Designing a minibinder against an ArsR/SmtB family transcription factor

The target is an ArsR/SmtB family transcription factor from Micrococcaceae, possibly a single domain of it.

Target sequence: MVSPIRIVQTWPQEVDMALSAFGNPARLEVLCFLHDHGPSYFGNILEGVGSSPSSLARTLKFLEQDLGVITGDVPLGERKGRAPRYSLNEDKVRKAINGLRTRLLD

Starting binder sequence: MNLYDALAKIIYKLEEYVDDGEEEEANELIDYVFKNYSPEITVELLLMLKFLGESEDAYKLFLKAFEEAAKNSEIYAKALKYFRERVREELSQ

Co-folded model of the target and the binder:
Amino acid sequence: MVSPIRIVQTWPQEVDMALSAFGNPARLEVLCFLHDHGPSYFGNILEGVGSSPSSLARTLKFLEQDLGVITGDVPLGERKGRAPRYSLNEDKVRKAINGLRTRLLD
Amino acid sequence: MNLYDALAKIIYKLEEYVDDGEEEEANELIDYVFKNYSPEITVELLLMLKFLGESEDAYKLFLKAFEEAAKNSEIYAKALKYFRERVREELSQ
């Protein structure tokens, strides 16, 4: 009897978040920028990173809406004529780092 | 205020008008953009509206205006082709 190919598809949620946030250079560059400069508008981030405007827009939306590792100071759905400043969500970033540490070292 | 922060503010204002049903104000803002920004900057605003914006309706309204401009201008027709290529490239990642 031939065994089916086993596909390992699941990581702990924190590890999966870390892979998504840290495993992409453009995403990591944005996170580092926000660590170094604090709360920042889109145009300020764009000046400090190597992404095109459209790529940065997509990256910010992913980091905020899909991962929650950054936050805007104006909540999603409440940006009525106001652009947000983006900041790191340090709690989420810490959890992602701890997920990696646990999986790899503990 | 740098250019892209000004564009982001325009995006959020357009979305407010569209989502609140203020069609005249939305169209006036779109007309203002076409009158005051180059085709190159206007296509960047369209890309930002696609990828940063939260309102599909606002995006569709602006895209429709851009497509109309492209019917009457080779410059906007080339910008629209560039827009479509950039969207394809972003979504293939």

All structures and effects described here are computed predictions, and none has been confirmed by experiment.

The first variant is D5E. In the starting design, D5 on the binder's first helix rests against target G43 and hydrogen bonds to its backbone. The mutation is predicted to impair binding severely, so the starting design remains the current lead. E5 packs on target Y41 instead, and farther away binder E54 loses its salt bridge to target R79. The charge is unchanged, which suggests that the extra methylene is a poor fit this close to the target backbone.

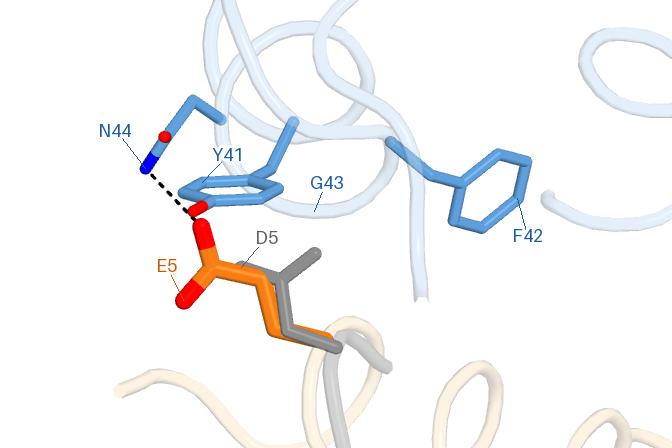
D5E beside target Y41, F42, G43 and N44, with the old side chain in gray, the new one in orange and target residues in blue. Only one of the repeated predictions is pictured each time, with dashes for its possible hydrogen bonds; a bond that most other predictions lack is treated as absent in the text.

E16S+E54N replaces two glutamates. Binder E16 packs on target K80, while E54, in a loop, pairs with target R79 and hydrogen bonds to the backbone of G77. The variant comes out ahead in the prediction and becomes the current lead. S16 still touches target K80, and N54 takes a new hydrogen-bonding partner, target Q65. Binder K9 also settles against target G81 and R82 as binder Y12 lets go of G81. A neutral amide may suit position 54, but the two mutations share the credit.

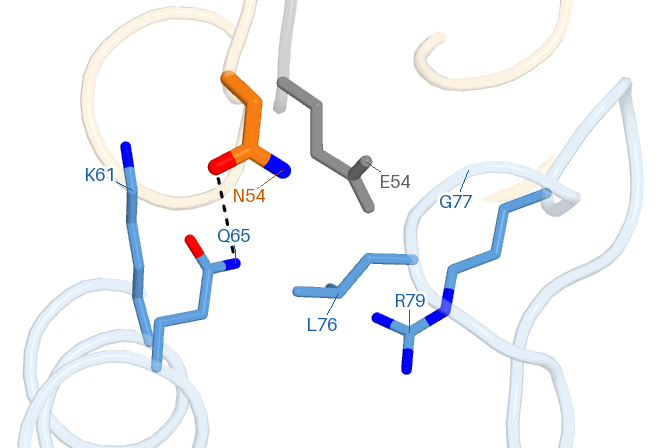
E54N with target K61, Q65, L76, G77 and R79.

E90I+Q93H alters the binder's C-terminal end. E90 hydrogen bonds to target S55 and forms a salt bridge with R58, while Q93 only grazes those residues. Predicted affinity is lower, and the lead is kept. I90 packs on target S54 and R58 and retains a backbone hydrogen bond to R58, while H93 stays peripheral. Isoleucine has no polar side-chain group to offer this serine-rich patch, which may account for the loss.

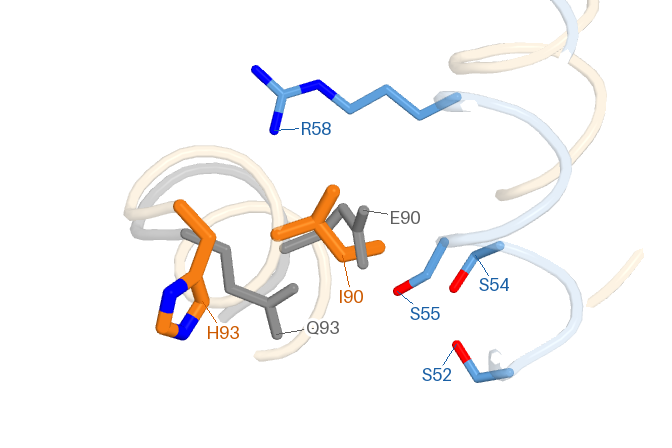
E90I+Q93H near target S52, S54, S55 and R58.

In E44R+E90L, binder E44 starts at the fringe of target P53, and E90 again starts bonded to target S55 and R58. The pair is predicted to destabilize the complex greatly and is dropped. The prediction gives no reliable arrangement of the two proteins, so there are no new contacts to read. Either the charge reversal or the loss of the polar side chain at 90 could be responsible.

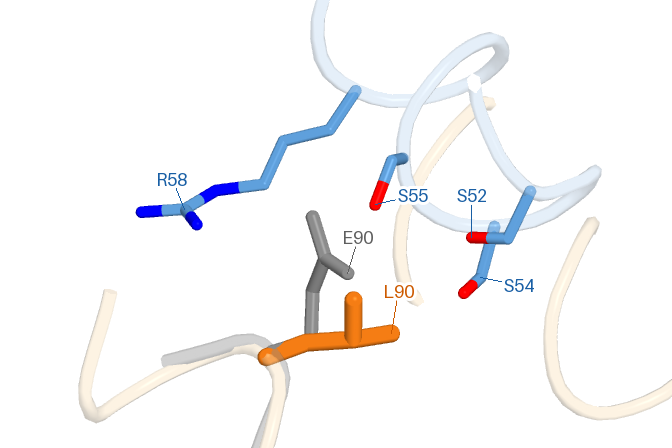
E90L overlaid on the earlier design's pose, with target S52, S54, S55 and R58.

Y12V+E90P changes binder Y12, which lies against target R79 and A83, along with E90 at target S55 and R58. This variant falls far behind the lead in the prediction, and its placement on the target is uncertain. Valine has much less reach than tyrosine, and proline may distort the end of the binder's last helix, so both mutations are plausible causes.

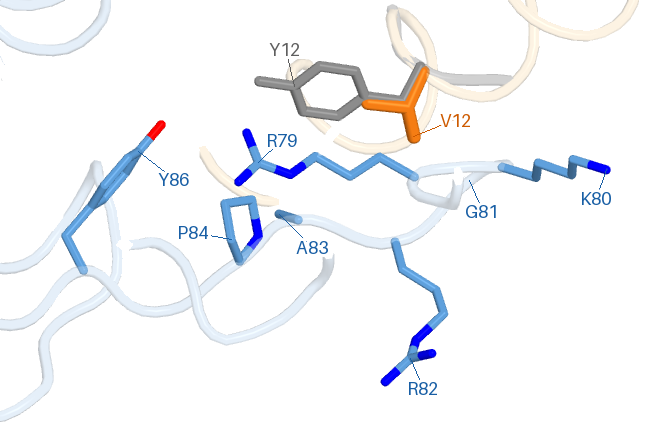
Y12V overlaid on the earlier design's pose, with target residues R79 through P84 and Y86.

Y82E+E90I combines a change at binder Y82, which has no persistent contact with the target, with isoleucine in place of the glutamate facing target S55 and R58. It is inferior by the score and is set aside. E82 also stays clear of the target. I90 packs on target S54 and S55, and nearby binder R86 loses its hydrogen bonds to target S52 and S54. Two setbacks with different companion mutations cast suspicion on the isoleucine, though neither isolates it.

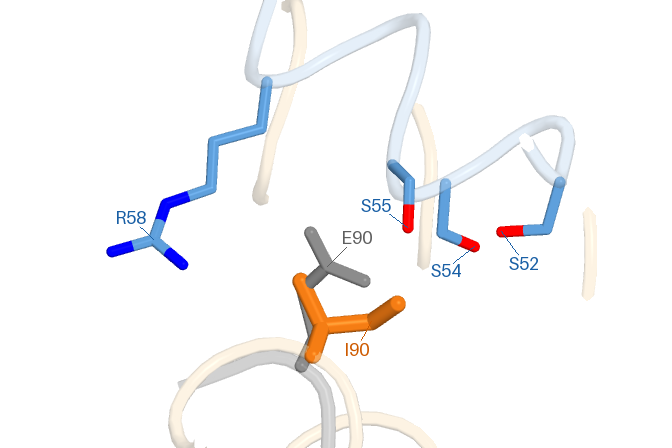
E90I with target S52, S54, S55 and R58.

Next is D5E+E67K. In the current lead, D5 packs on target Y41 and hydrogen bonds to the backbone of F42 and G43, while binder E67 makes no lasting target contact. The combination is predicted to impair binding, and the lead stands. E5 keeps the aspartate's contacts and K67 adds none, so the contacts do not explain the decline. Its direction does agree with that of D5E alone.

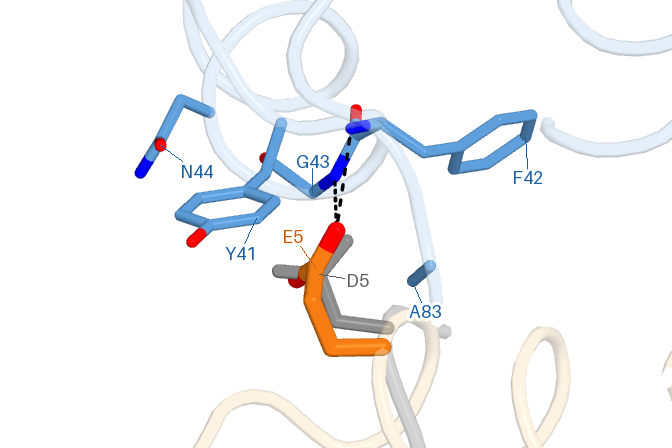
D5E with target Y41, F42, G43, N44 and A83.

N2D+L52H involves binder N2, which sits on target G43 and hydrogen bonds to E47, and binder L52, which packs on target F42 and A57. The variant is far inferior by the score, yields no dependable complex and is discarded. Aspartate would put a negative charge beside target E47, and histidine would bring polar atoms into a hydrophobic contact. Either could be costly.

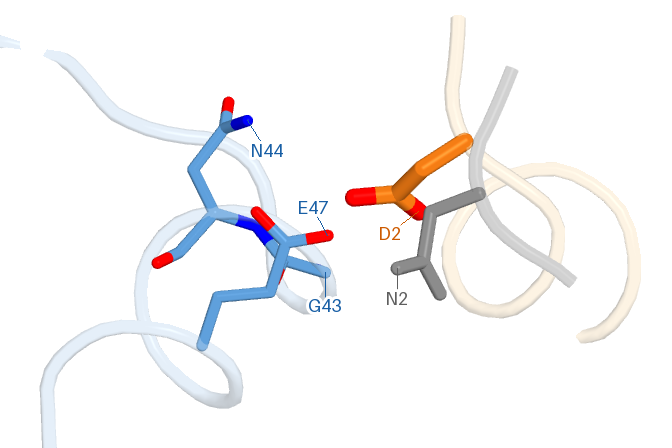
N2D overlaid on the earlier design's pose, with target G43, N44 and E47.

S16G+E44R changes binder S16, which touches target K80, and E44, at the edge of target P53. It comes out behind in the prediction and is not kept. G16 scarcely reaches K80, and R44 finds no stable partner. A new salt bridge from binder D20 to target K80 is not enough to compensate. Glycine may loosen the first helix, and arginine may be unwelcome near a target face that already carries several basic residues.

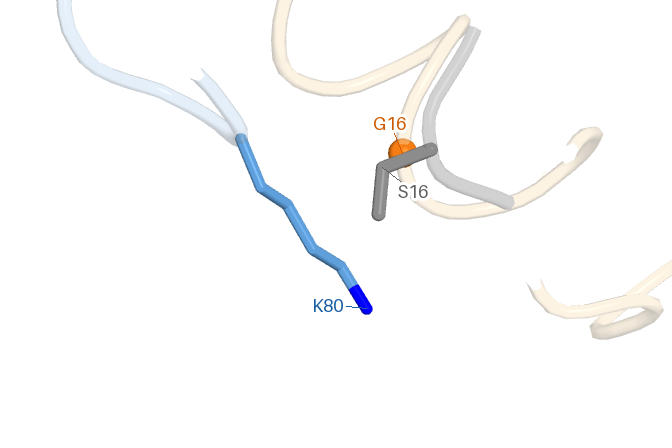
S16G next to target K80.

Y4H+E90W replaces binder Y4, which packs on target F42, L46 and P53, and E90, the partner of target S55 and R58. Predicted affinity is much lower, so the lead is unchanged. With no trustworthy docked structure, the reasons are conjecture: histidine would cover the hydrophobic patch less well, and tryptophan might crowd the target's serines.

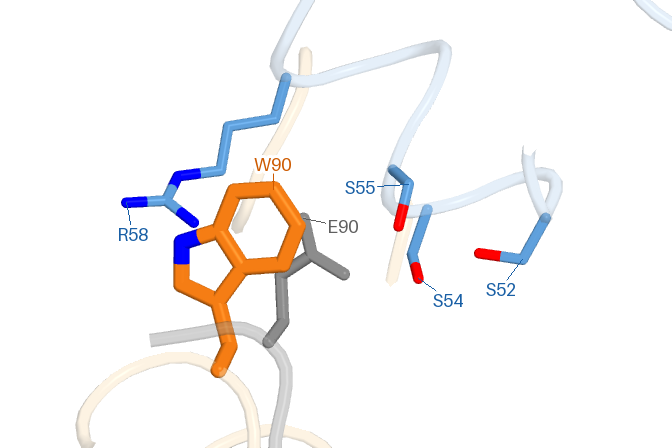
E90W overlaid on the earlier design's pose, with target S52, S54, S55 and R58.

A8W+L52Y enlarges binder A8, which only brushes target A83, and L52, which rests on target F42 and A57. The mutations are predicted to destabilize the complex severely and are left behind. Again the binder has no well-defined position. There may be too little room for one or both of the aromatic side chains.

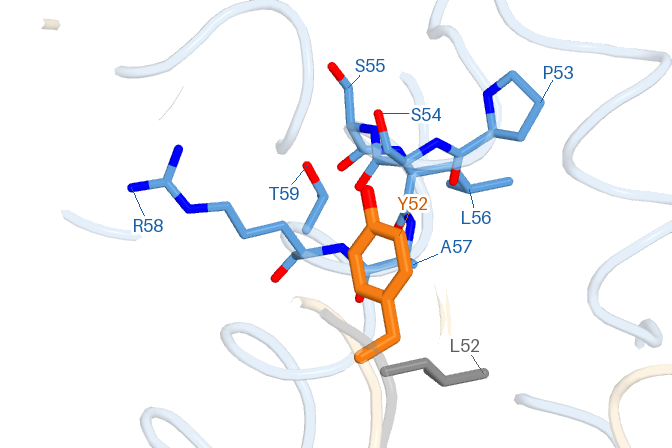
L52Y overlaid on the earlier design's pose, with target residues P53 through T59.

S16Q lengthens the binder side chain that touches target K80. Predicted affinity is essentially unchanged, and the lead keeps its serine. Q16 packs on the same lysine, and binder K13 gains contact with target G81. The position appears to accept both short and long polar side chains.

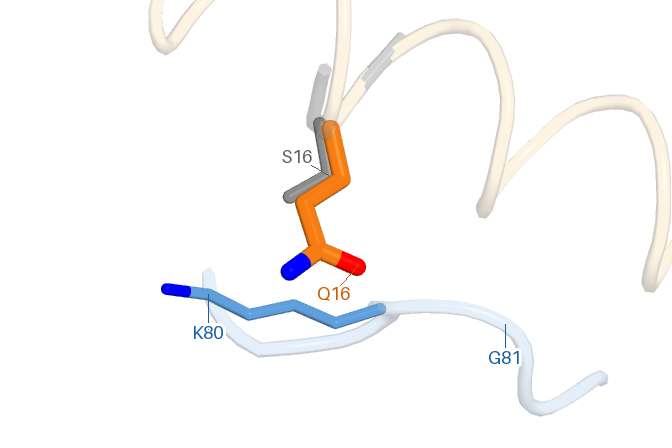
S16Q with target K80 and G81.

E44D shortens the acidic binder residue that skims target P53. This single mutation is predicted to improve binding, and the variant becomes the current lead. D44 now packs on P53. On the same helix, binder L47 gains contact with target S54, and F51 shifts from target S54 to A57. Since the charge is conserved, the likely explanation is that the shorter side chain lets this helix seat better.

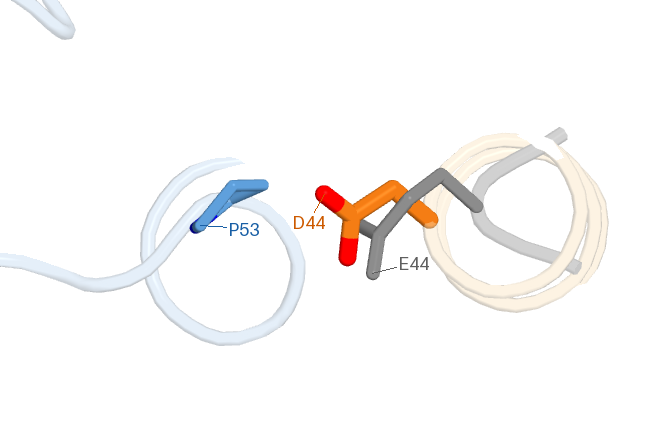
E44D beside target P53.

K13Q+E90G changes binder K13, which packs on target G81, and E90, which in this lead hydrogen bonds to target S54 and S55 and pairs with R58. The variant is predicted to impair binding and is not adopted. Q13 preserves the G81 contact, whereas G90 is left with only a faint touch on R58. The missing side chain at 90 is therefore the likelier cause.

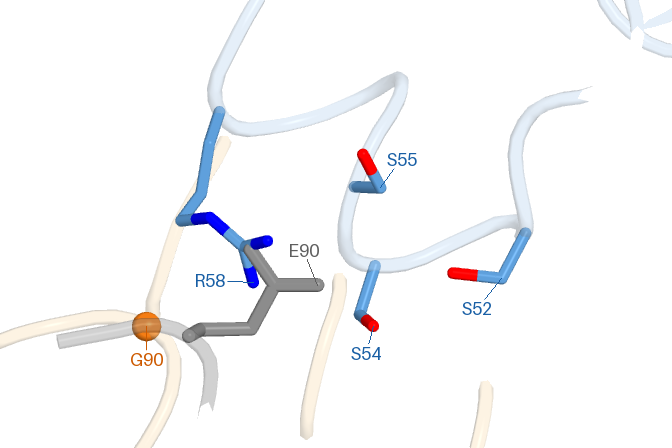
E90G with target S52, S54, S55 and R58.

A8V+K9Q alters neighbors on the binder's first helix, where A8 is just within reach of target A83 and K9 packs on target G81. The variant is superior by the score and takes over as the current lead. V8 packs on both F42 and A83 of the target, and Q9 keeps the G81 contact. Binder M1 and M48 gain contacts with target Y41 and P53, respectively, while binder Y12 leaves target A83 and P84. Valine plausibly fills a small hydrophobic gap, and glutamine removes a positive charge near target R82, but their contributions cannot be separated.

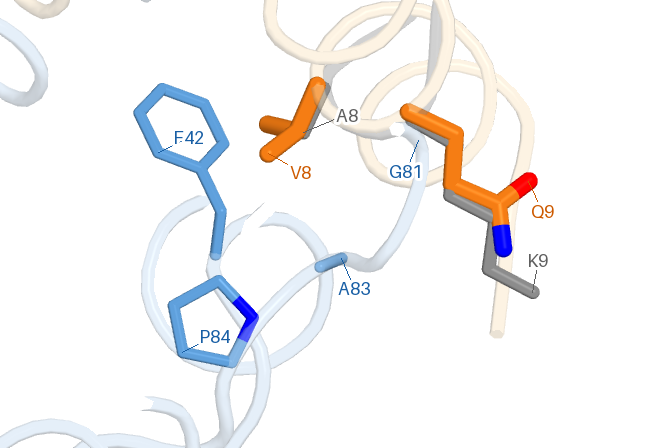
A8V+K9Q with target F42, G81, A83 and P84.

D5Y+E90S changes both ends of the interface: D5, bonded to the backbone of target F42 and G43, and E90, bonded to target S54, S55 and R58. It trails the lead by a wide margin in the prediction and is dropped. No convincing complex emerges. Tyrosine is probably too bulky for the aspartate's site, although the serine may also contribute.

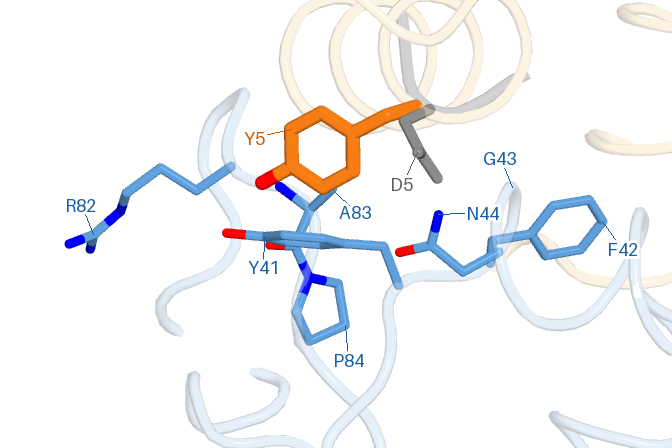
D5Y overlaid on the earlier design's pose, with target Y41 through N44 and R82 through P84.

S16E+R86K restores glutamate where binder S16 meets target K80 and replaces binder R86, which hydrogen bonds to target S52, S54 and S55. The prediction puts it about level with the lead, which is retained. E16 packs on K80, while K86 makes only glancing contact with target S52 and S54. The arginine's hydrogen bonds may be worth less than they appear, unless the glutamate offsets their loss.

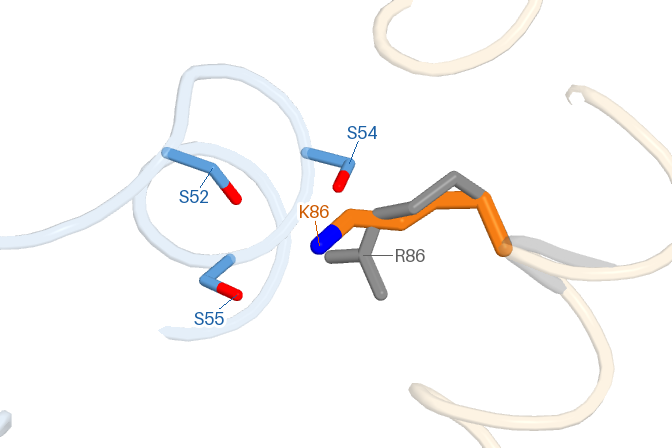
R86K with target S52, S54 and S55.

S16Q+E90T again changes the residue against target K80, this time together with E90 and its bonds to target S54, S55 and R58. Predicted affinity barely moves, and the lead stays. Q16 packs on K80. T90 lacks the salt bridge but hydrogen bonds to target S54 and keeps the backbone bond to R58, while binder Q93 picks up hydrogen bonds to target S55 and R58. Because S16Q alone made no difference earlier, threonine seems tolerated, perhaps because the serines still have polar partners.

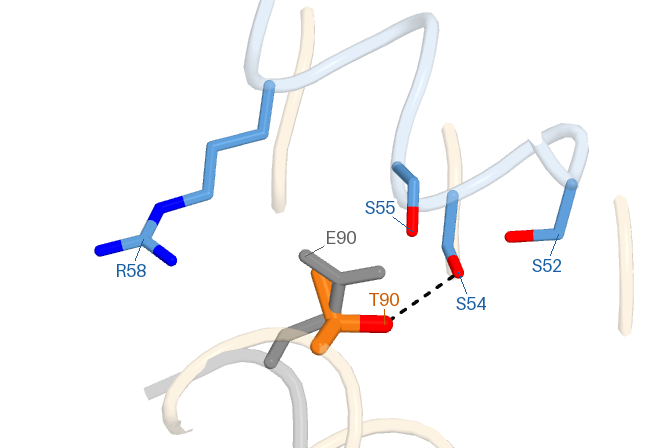
E90T with target S52, S54, S55 and R58.

The best design overall is the lead produced by A8V+K9Q, which carries A8V+K9Q+E16S+E44D+E54N relative to the start. Its predicted affinity is much higher than the starting design's, and its interface is modelled with confidence.

Final binder sequence: MNLYDALVQIIYKLESYVDDGEEEEANELIDYVFKNYSPEITVDLLLMLKFLGNSEDAYKLFLKAFEEAAKNSEIYAKALKYFRERVREELSQ

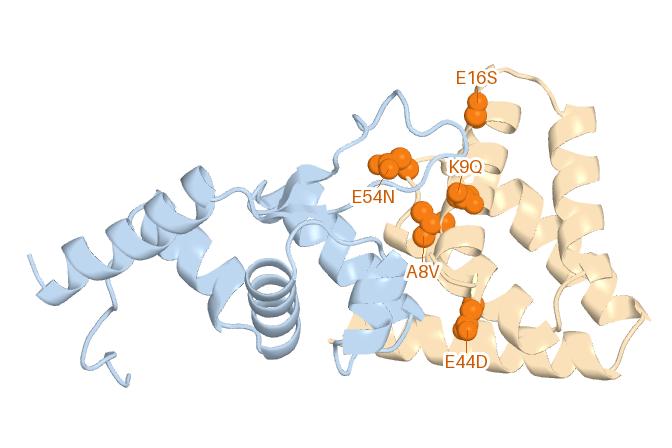
The whole final complex, with the target in pale blue, the binder in pale orange and the side chains that differ from the start as orange spheres.

The predictions favor a closely fitted hydrophobic center, with binder Y4, V8, M48, F51 and L52 covering target F42, L46, P53, A57 and A83. Around it they favor short acidic side chains at binder position 5, against the backbone of target F42 and G43, and at 44, against target P53. These two preferences are the best supported, since single mutations test them. The favored design also has neutral amides at binder positions 2, 9 and 54, facing target E47, G81 and Q65, respectively, and Y12 against target R79.

At target S54, S55 and R58, the predictions favor glutamate or threonine at binder position 90, so the salt bridge appears optional. Binder position 16 accepts several polar residues, and 86 appears to tolerate lysine. The predictions argue against lengthening D5, and more tentatively against arginine at 44, glycine at 16, nonpolar residues or glycine at 90, histidine at 4 or 52, and large aromatics at 8 or 52, all of which were seen only in paired mutations.